# A nanobody against a PTS sugar transporter subunit IIB

The surface this nanobody covers on its target, a PTS sugar transporter subunit IIB from Lactobacillales, is built from helices and neighbouring loops. It presents several methionines and leucines beside a more polar stretch containing proline, glutamine, glycine and histidine.

Target sequence: MIKIRLICAMGMSTSMVVQKMREAADQLGLKADIAAQSETAFEEQGETVDLLLLGPQIGHLLAPLQERYRDAGFPIAVIDLMDYGMLNGEKILKDGLALIEEAK

Starting nanobody: QVQLVESGGGLVQAGGSLRLSCAASGFTSSIDYAWWYRQAPGKEREWVAAINARRGTTWYADSVKGRFTISRDNAKNTVYLQMNSLKPEDTAVYYCNVAILRPSGSFDFYWGQGTQVTVSA

Here is the predicted structure of the unmutated complex.
């Protein structure tokens, strides 16, 4: 099961993106655990993941988070602004899967 | 204080037209990107149209291609949705969302309150 977490600013857009990504995973027959959470909740859980995605509102956190989790072994990336706004969960998921594969 | 105010909704007969406006006020920067969404009763909010306000590039959901046109007036810091050949299926609350690029390279997003569009048969 692939585990993906999204850290985004609070808002309805994040929930819609997650739902579209889950639908895309189902259509691909992919077993994926996709959810959004705050940066604080992510850090406090100490959970390992396969991919961490950042919303475009907090893209400035990419470098600090890559440094904080440099030894964790999972990729961190910022979701493309247009894919996020268009709720293109399929493309976001497929781009994320490519990042997971590249990190192996 | 940045505020987005949608306007231009209302009741219209099928086949008619409406022009929605999304006016940004209290902001010193121009809109960089904008989207229109809609939400019909009992349904999920869906994306309708998008624009890169600096380049003028536009995108549309398949359900509205050829009927709706997103545009902007950078001097007024306003985004528009021209809706033609309206169908009852277009009945929804329409929401504007805009993105403004910060010096940090991240985007600030702002939502409007929504404007009701009702299309009668």
């Amino acid at each position: 099961m692939i585990k993906i977490r999204l850290i985004c600013a609070m808002g309805m857009s994040t929930s819609m993106v997650v739902q579209k990504m889950r639908e895309a995973a189902d259509q691909l027959g992919l077993k994926a655990d996709i959810a959004a959470q705050s940066e604080t909740a992510f850090e406090e859980q100490g959970e390992t993941v396969d991919l961490l995605l950042l919303g475009p509102q907090i893209g400035h956190l990419l470098a600090p988070l890559q440094e904080r989790y440099r030894d964790a072994g999972f990729p961190i990336a910022v979701i493309d602004l247009m894919d996020y706004g268009m709720l293109n969960g399929e493309k976001i998921l497929k781009d994320g899967l490519a990042l997971i594969e590249e990190a192996k | 204080q940045v505020q987005l105010v949608e306007s231009g909704g209302g009741l219209v007969q099928a086949g008619g037209s409406l022009r929605l406006s999304c006016a940004a006020s209290g902001f010193t920067s121009s809109i960089d990107y904008a989207w229109w969404y809609r939400q019909a009763p009992g349904k999920e909010r869906e994306w309708v149209a998008a624009i890169n306000a600096r380049r003028g590039t536009t995108w549309y959901a398949d359900s509205v291609k050829g009927r709706f046109t997103i545009s902007r007036d950078n001097a007024k810091n306003t985004v528009y949705l021209q809706m033609n050949s309206l169908k009852p299926e277009d009945t929804a609350v329409y929401y504007c969302n805009v993105a403004i690029l910060r010096p940090s390279g991240s985007f600030d997003f702002y939502w409007g309150q929504g404007t009701q569009v009702t299309v009668s048969a």

All structures and effects on binding described here come from computation, with nothing measured at the bench. Numbering runs sequentially along each chain, and residues belong to the nanobody unless assigned to the target.

At the start, aromatic side chains from CDR1, CDR2 and the framework cover the target between Leu81 and Leu87, while CDR3 also follows the target from Pro56 to His60. Each candidate is made from the parent, the best design so far, and compared with it.

## Candidate 1: p.Ser106Thr and p.Phe109Ile

In CDR3, Ser106 hydrogen-bonds to target His60 and the backbone of target Gly59 and His60. Phe109 rests against target Pro56, Gln57, Leu81 and Tyr84. The pair comes out behind in the prediction.

Thr106 touches the target without those bonds, Ile109 reaches only target Gln57, and Phe107 loses its backbone hydrogen bond to target Pro56. Either substitution could be responsible.

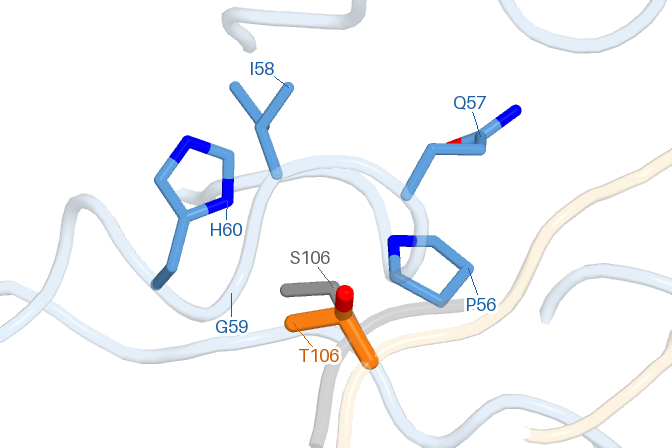
Substitution p.Ser106Thr beside target Pro56 to His60, with the old side chain gray, the new one orange and target residues blue. Only one of the repeated predictions is pictured each time, with dashes for its possible hydrogen bonds; the description keeps to bonds found in a majority of the models.

## Candidate 2: p.Phe107Trp

Phe107 in CDR3 lies against target Leu81 and bonds backbone to backbone with target Pro56. Tryptophan is predicted to be advantageous, and this candidate becomes the parent.

Trp107 keeps both interactions and also presses against target Pro56. The broader ring probably buries more nonpolar surface, outweighing a lost contact between Arg45 and target Met12.

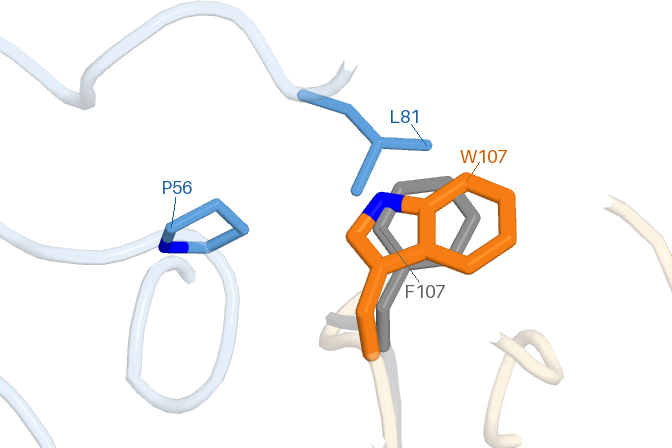
Substitution p.Phe107Trp with target Pro56 and Leu81.

## Candidate 3: p.Asn52Asp and p.Asn97Gln

Asn52 in CDR2 has no lasting target contact, and Asn97 in CDR3 grazes target Ser13. The calculation favors the pair, and both are carried forward.

Asp52 meets target Met82, while Gln97 brushes target Ser13 and Gly85. Ala50 and Ala99 gain contacts with target Met86 and Leu81, respectively, suggesting closer seating, though the two substitutions' contributions cannot be separated here.

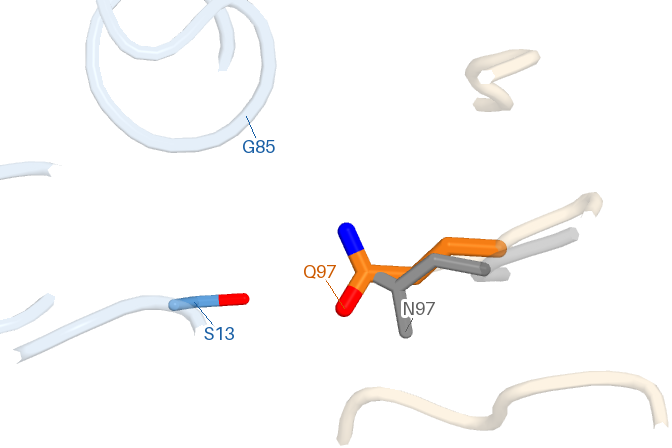
Substitution p.Asn97Gln with target Ser13 and Gly85.

## Candidate 4: p.Phe109Tyr

This substitution adds a hydroxyl to the ring lying among target Pro56, Gln57, Leu81 and Tyr84. It is predicted to be severely damaging.

Tyr109 loses target Pro56, and framework Tyr37 loses target Leu87. The site may lack the room or the polar partner that a hydroxyl needs.

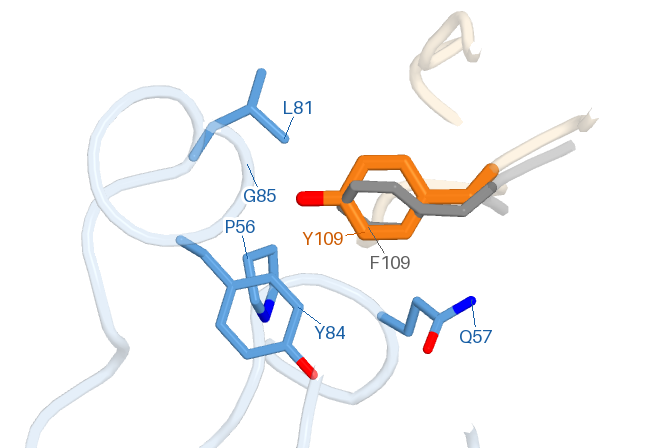
Substitution p.Phe109Tyr with target Pro56, Gln57, Leu81 and Tyr84.

## Candidate 5: p.Ser104Asp

Ser104 in CDR3 only skims target His60. Aspartate is predicted to be tolerated, without gain, so the parent stands. Asp104 makes fuller contact with that histidine, which apparently adds little.

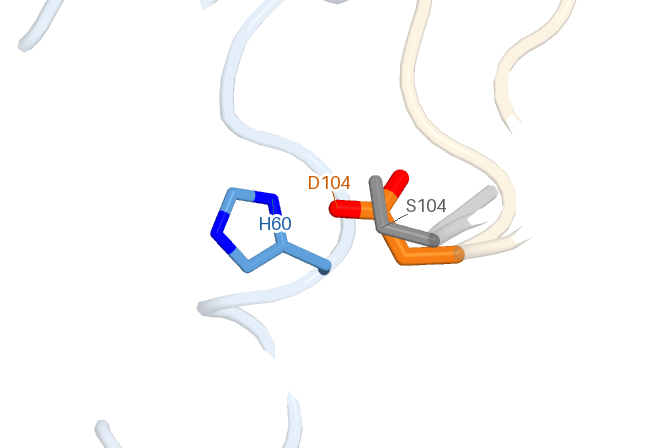
Substitution p.Ser104Asp with target His60.

## Candidate 6: p.Tyr33Phe and p.Trp59Phe

Tyr33 in CDR1 covers target Leu81 and Met82, and Trp59 in CDR2 covers target Met82 and Met86. The candidate comes out level and is not adopted.

Both phenylalanines keep these partners, although Tyr37 no longer rests on target Gly85. Plain aromatic rings seem sufficient against these nonpolar side chains.

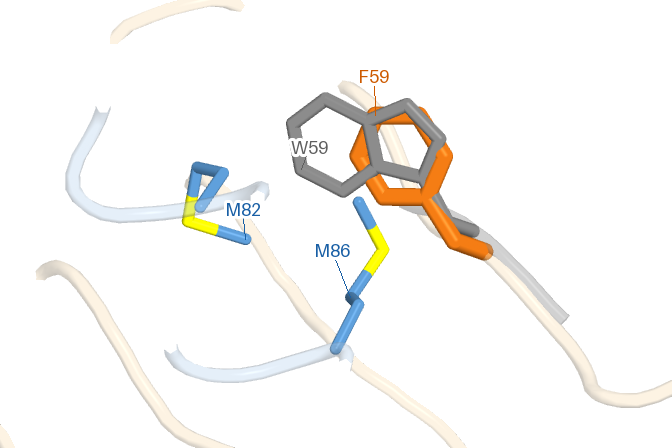
Substitution p.Trp59Phe with target Met82 and Met86.

## Candidate 7: p.Ile51Trp and p.Gln97His

Ile51 in CDR2 lightly touches target Met82, as Gln97 does target Ser13 and Gly85. The calculation strongly disfavors the pair.

Trp51 has no stable target contact. His97 and Trp111 hydrogen-bond to target Ser13, and Glu44 forms a salt bridge with target Lys20. However, Tyr37, Ala99 and Ser106 lose interactions with target Gly85, Leu81 and Gly59, respectively. The nanobody may shift toward new polar partners at the expense of its central fit.

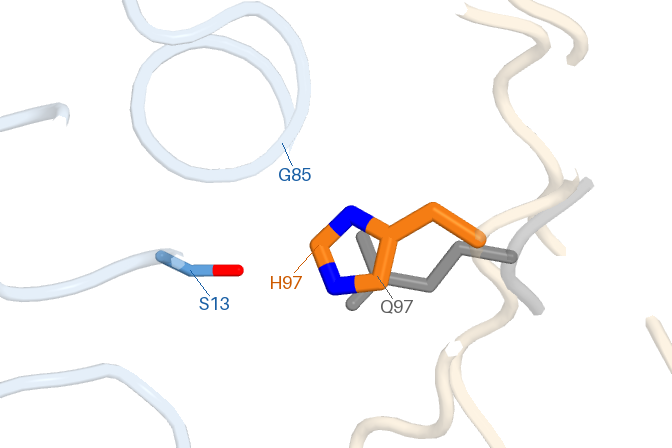
Substitution p.Gln97His with target Ser13 and Gly85.

## Candidate 8: p.Ser106Arg and p.Phe109Leu

Ser106 bonds to target Gly59 and His60, while Phe109 spans target Pro56, Gln57, Leu81 and Tyr84. Replacing both is predicted to be damaging.

Arg106 merely leans on target His60, and Leu109 loses target Pro56 and Leu81. The hydrogen bonds from Arg102 and Trp107 to the target backbone also disappear, suggesting a wider disturbance of CDR3.

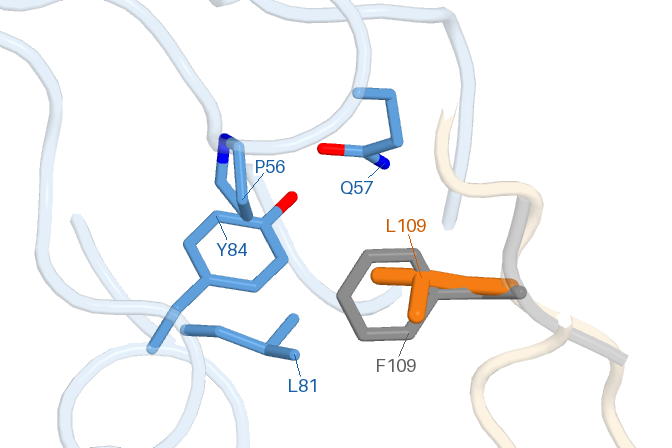
Substitution p.Phe109Leu with target Pro56, Gln57, Leu81 and Tyr84.

## Candidate 9: p.Tyr33Met and p.Ala50Met

Tyr33 contacts target Leu81 and Met82, and Ala50 in CDR2 contacts target Met86. This candidate falls far behind in the prediction.

Met50 gains target Met82, but Met33, Trp35 and Asp52 all lose it, and Trp35 also loses target Met86. Crowding at position 50 or loss of the ring at 33 could explain the result, which new contacts with target Ser13 and Met16 do not offset.

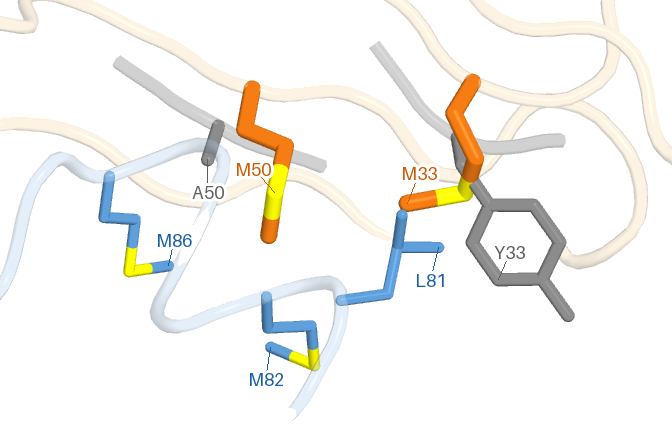
Substitutions p.Tyr33Met and p.Ala50Met with target Leu81, Met82 and Met86.

## Candidate 10: p.Ser29Phe and p.Asp52Asn

Ser29 in CDR1 has no regular target partner, whereas Asp52 touches target Met82. The pair is disfavored by the calculation.

Neither new residue holds a target contact, and Ala50 and Ala99 lose those gained in candidate 3. This points toward the return to asparagine, although an effect of Phe29 cannot be excluded.

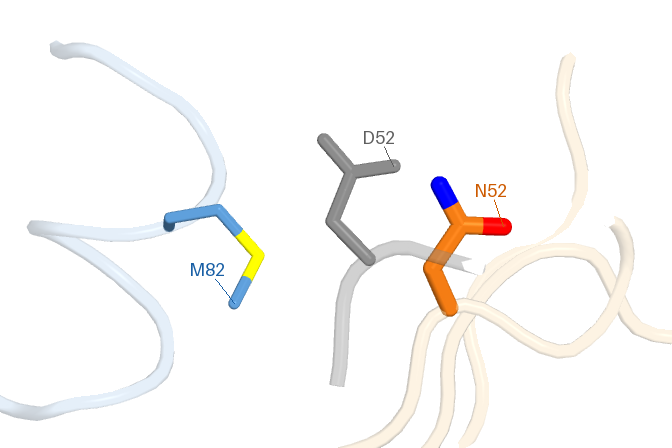
Substitution p.Asp52Asn with target Met82.

## Candidate 11: p.Trp59Phe

Trp59, lying across target Met82 and Met86, is now replaced alone. The prediction is essentially unchanged, and the parent keeps tryptophan. Phe59 reaches both methionines, so the larger ring appears dispensable.

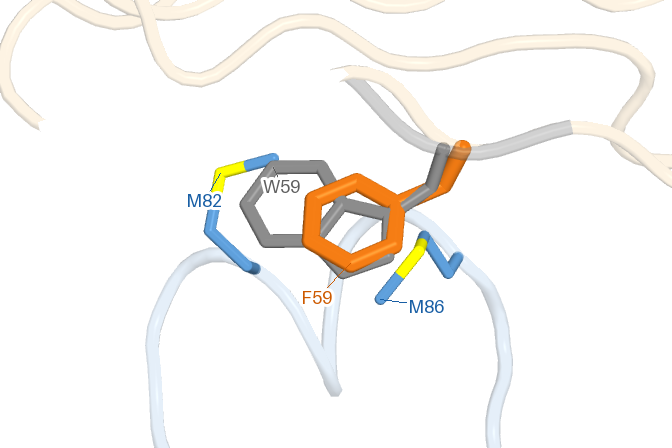
Substitution p.Trp59Phe beside target Met82 and Met86.

## Candidate 12: p.Ser106Val

Ser106 touches target Gln57 as well as bonding to target Gly59 and His60. Valine is predicted to be highly damaging.

Val106 retains only a contact with target His60. Arg102 and Trp107 lose their bonds to the backbone of target Gln57 and Pro56, respectively. Serine's small size and hydroxyl together probably let the loop lie close to the target.

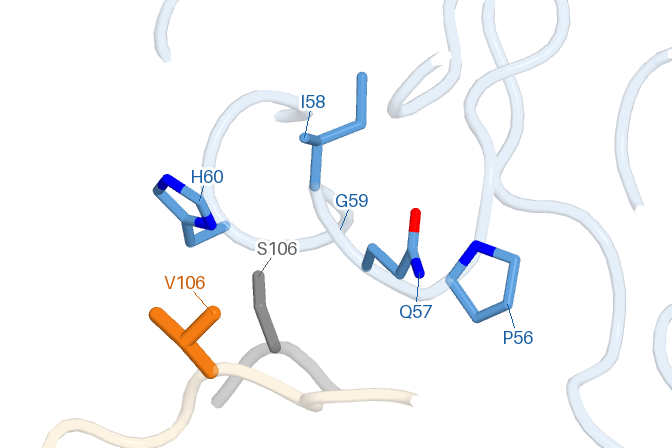
Substitution p.Ser106Val with target Pro56 to His60.

## Candidate 13: p.Ser106Val and p.Trp107Tyr

Next to Ser106 and its bonds to target Gly59 and His60, Trp107 covers target Pro56 and Leu81. The double substitution comes out far behind in the prediction.

Val106 touches only target Gln57, and Tyr107 only target Leu81, without the backbone bond. Given candidate 12, valine could account for the whole loss.

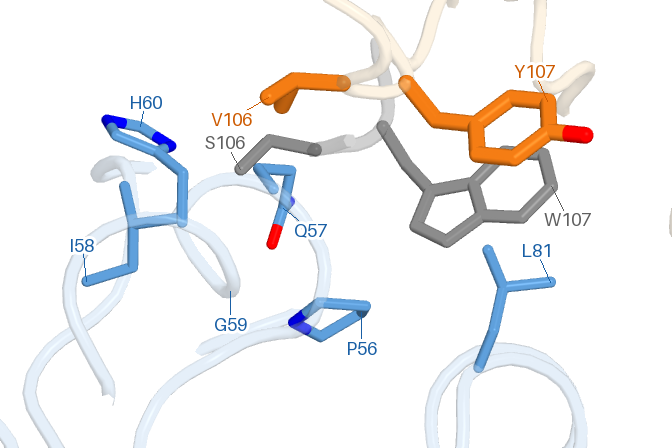
Substitutions p.Ser106Val and p.Trp107Tyr with target Pro56 to His60 and Leu81.

## Candidate 14: p.Trp107Tyr

Here only Trp107, the partner of target Pro56 and Leu81, changes. Tyrosine is predicted to be tolerated, though it does not displace the parent.

With Ser106 present, Tyr107 preserves both contacts and the backbone bond. Like tryptophan, it seems to extend far enough to cover the proline, which the original phenylalanine does not.

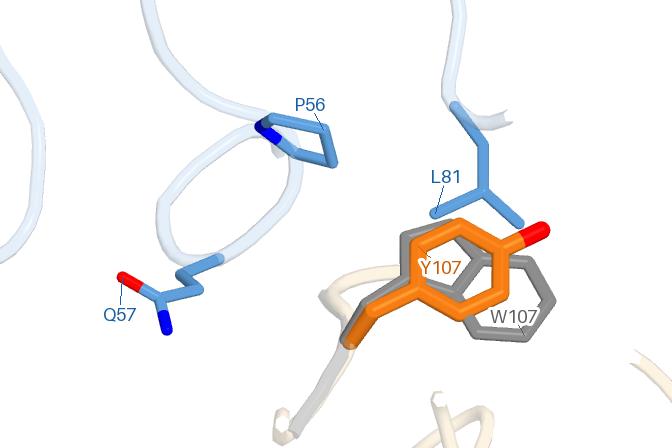
Substitution p.Trp107Tyr with target Pro56, Gln57 and Leu81.

## Candidate 15: p.Tyr33Ile and p.Phe109Trp

Tyr33 sits on target Leu81 and Met82, and Phe109 on target Pro56, Gln57, Leu81 and Tyr84. The pair is heavily disfavored by the calculation.

Both new residues keep those partners, but Arg102 and Ser106 lose their bonds to the backbone of target Gln57 and Gly59, respectively. The bulkier Trp109 may displace CDR3, although Ile33 could contribute too.

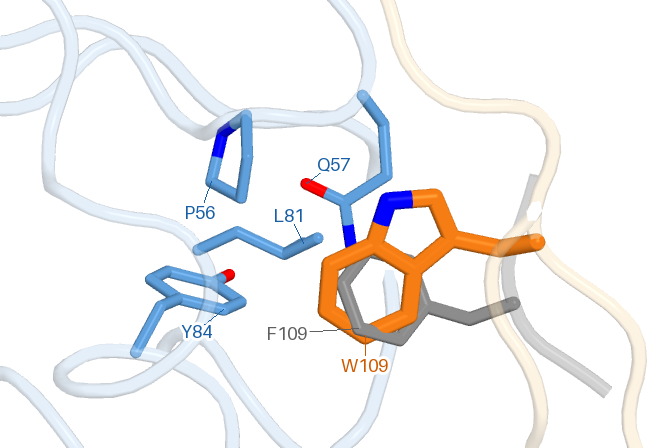
Substitution p.Phe109Trp with target Pro56, Gln57, Leu81 and Tyr84.

## Candidate 16: p.Tyr33Phe

This substitution removes the hydroxyl from the ring covering target Leu81 and Met82. The calculation finds little difference, and tyrosine stays. Phe33 keeps both contacts, implying that the ring does the work.

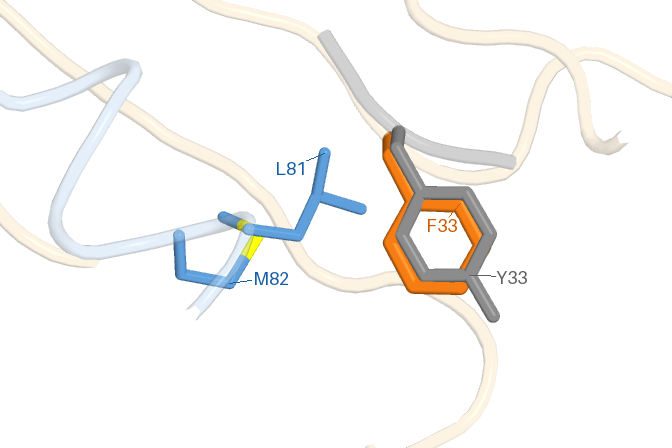
Substitution p.Tyr33Phe with target Leu81 and Met82.

## Candidate 17: p.Trp35Tyr and p.Asp52Phe

Trp35 in CDR1 spreads over target Leu81, Met82, Gly85 and Met86, and Asp52 adjoins target Met82. The combination is predicted to be very damaging.

Tyr35 reaches only target Gly85, Phe52 finds no steady partner, and Tyr37, Ala50 and Ala99 each lose a contact. The nonpolar interface appears to loosen, through either substitution or both.

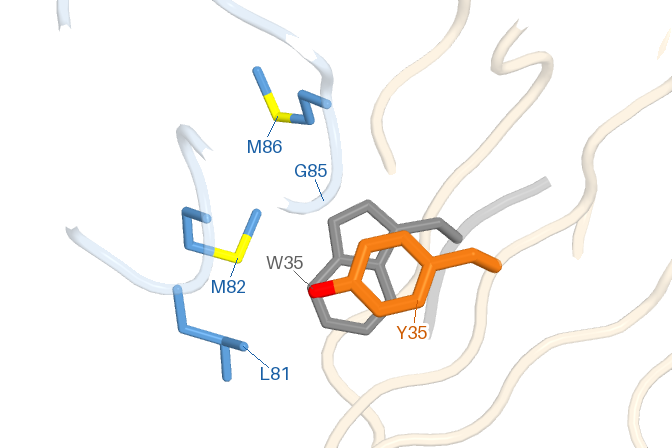
Substitution p.Trp35Tyr with target Leu81, Met82, Gly85 and Met86.

## Candidate 18: p.Asp52Ser

Asp52, beside target Met82, gives way to a smaller, uncharged residue. The candidate comes out behind in the prediction.

Ser52 still touches that methionine, Arg55 gains a salt bridge with target Asp80, and Ser104 settles against target His60. These contacts do not explain the preference for aspartate.

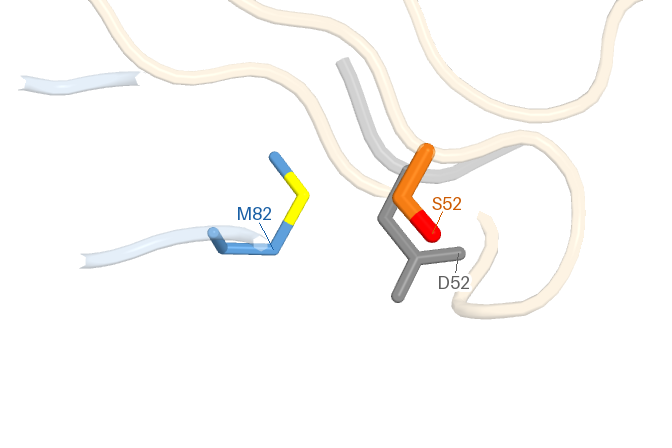
Substitution p.Asp52Ser with target Met82.

## Candidate 19: p.Ser106Leu

Leucine replaces the serine that touches target Gln57 and bonds to target Gly59 and His60. The calculation strongly disfavors it.

Leu106 only rests on target His60, Arg102 and Trp107 lose their bonds to the target backbone, and Phe109 loses target Tyr84. A bulky side chain without a hydroxyl probably pries the loop away.

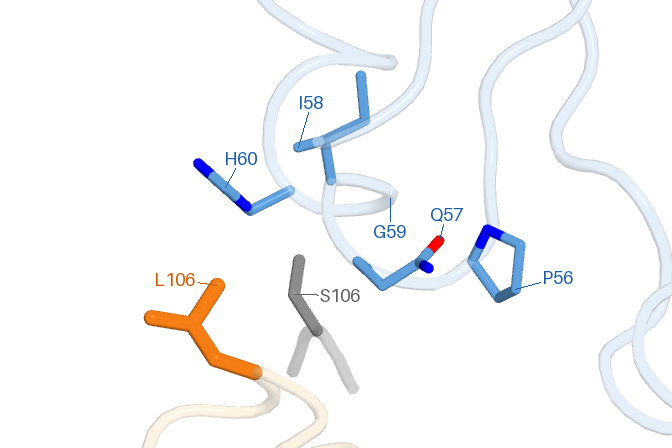
Substitution p.Ser106Leu with target Pro56 to His60.

## The resulting design: p.Asn52Asp, p.Asn97Gln and p.Phe107Trp

Candidate 3 is the best design overall. It comes out far ahead of the starting nanobody in the prediction, and its interface is modelled with confidence.

Final sequence: QVQLVESGGGLVQAGGSLRLSCAASGFTSSIDYAWWYRQAPGKEREWVAAIDARRGTTWYADSVKGRFTISRDNAKNTVYLQMNSLKPEDTAVYYCQVAILRPSGSWDFYWGQGTQVTVSA

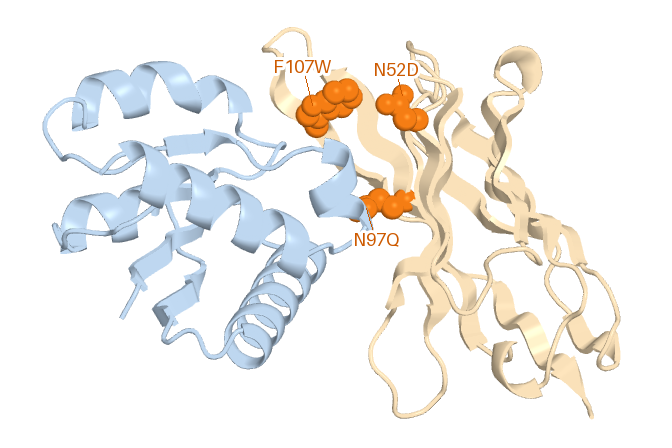
The whole complex, with the target pale blue, the nanobody pale orange and the side chains that differ from the start as orange spheres.

## What this target wants from a binder

Along target Pro56 to His60, the predictions favor a closely fitted, hydrogen-bonded CDR3. Position 106 calls for serine: every candidate replacing it loses the neighbouring backbone bond at 107 and falls behind. Position 107 suits tryptophan or tyrosine. Position 109 does best with phenylalanine, although tyrosine is the only alternative tested alone.

Over target Leu81 to Leu87, the predictions favor an aromatic cover from positions 33, 35, 37, 47 and 59, with phenylalanine sufficient at 33 and 59. Aspartate is preferred at 52. Trp35, a small Ala50 and Gln97 are worth keeping, on the weaker evidence of paired substitutions.

The changes to avoid are branching or bulk at 106, a hydroxyl at 109, and any that win peripheral hydrogen bonds or salt bridges while loosening the modelled fit on these two patches.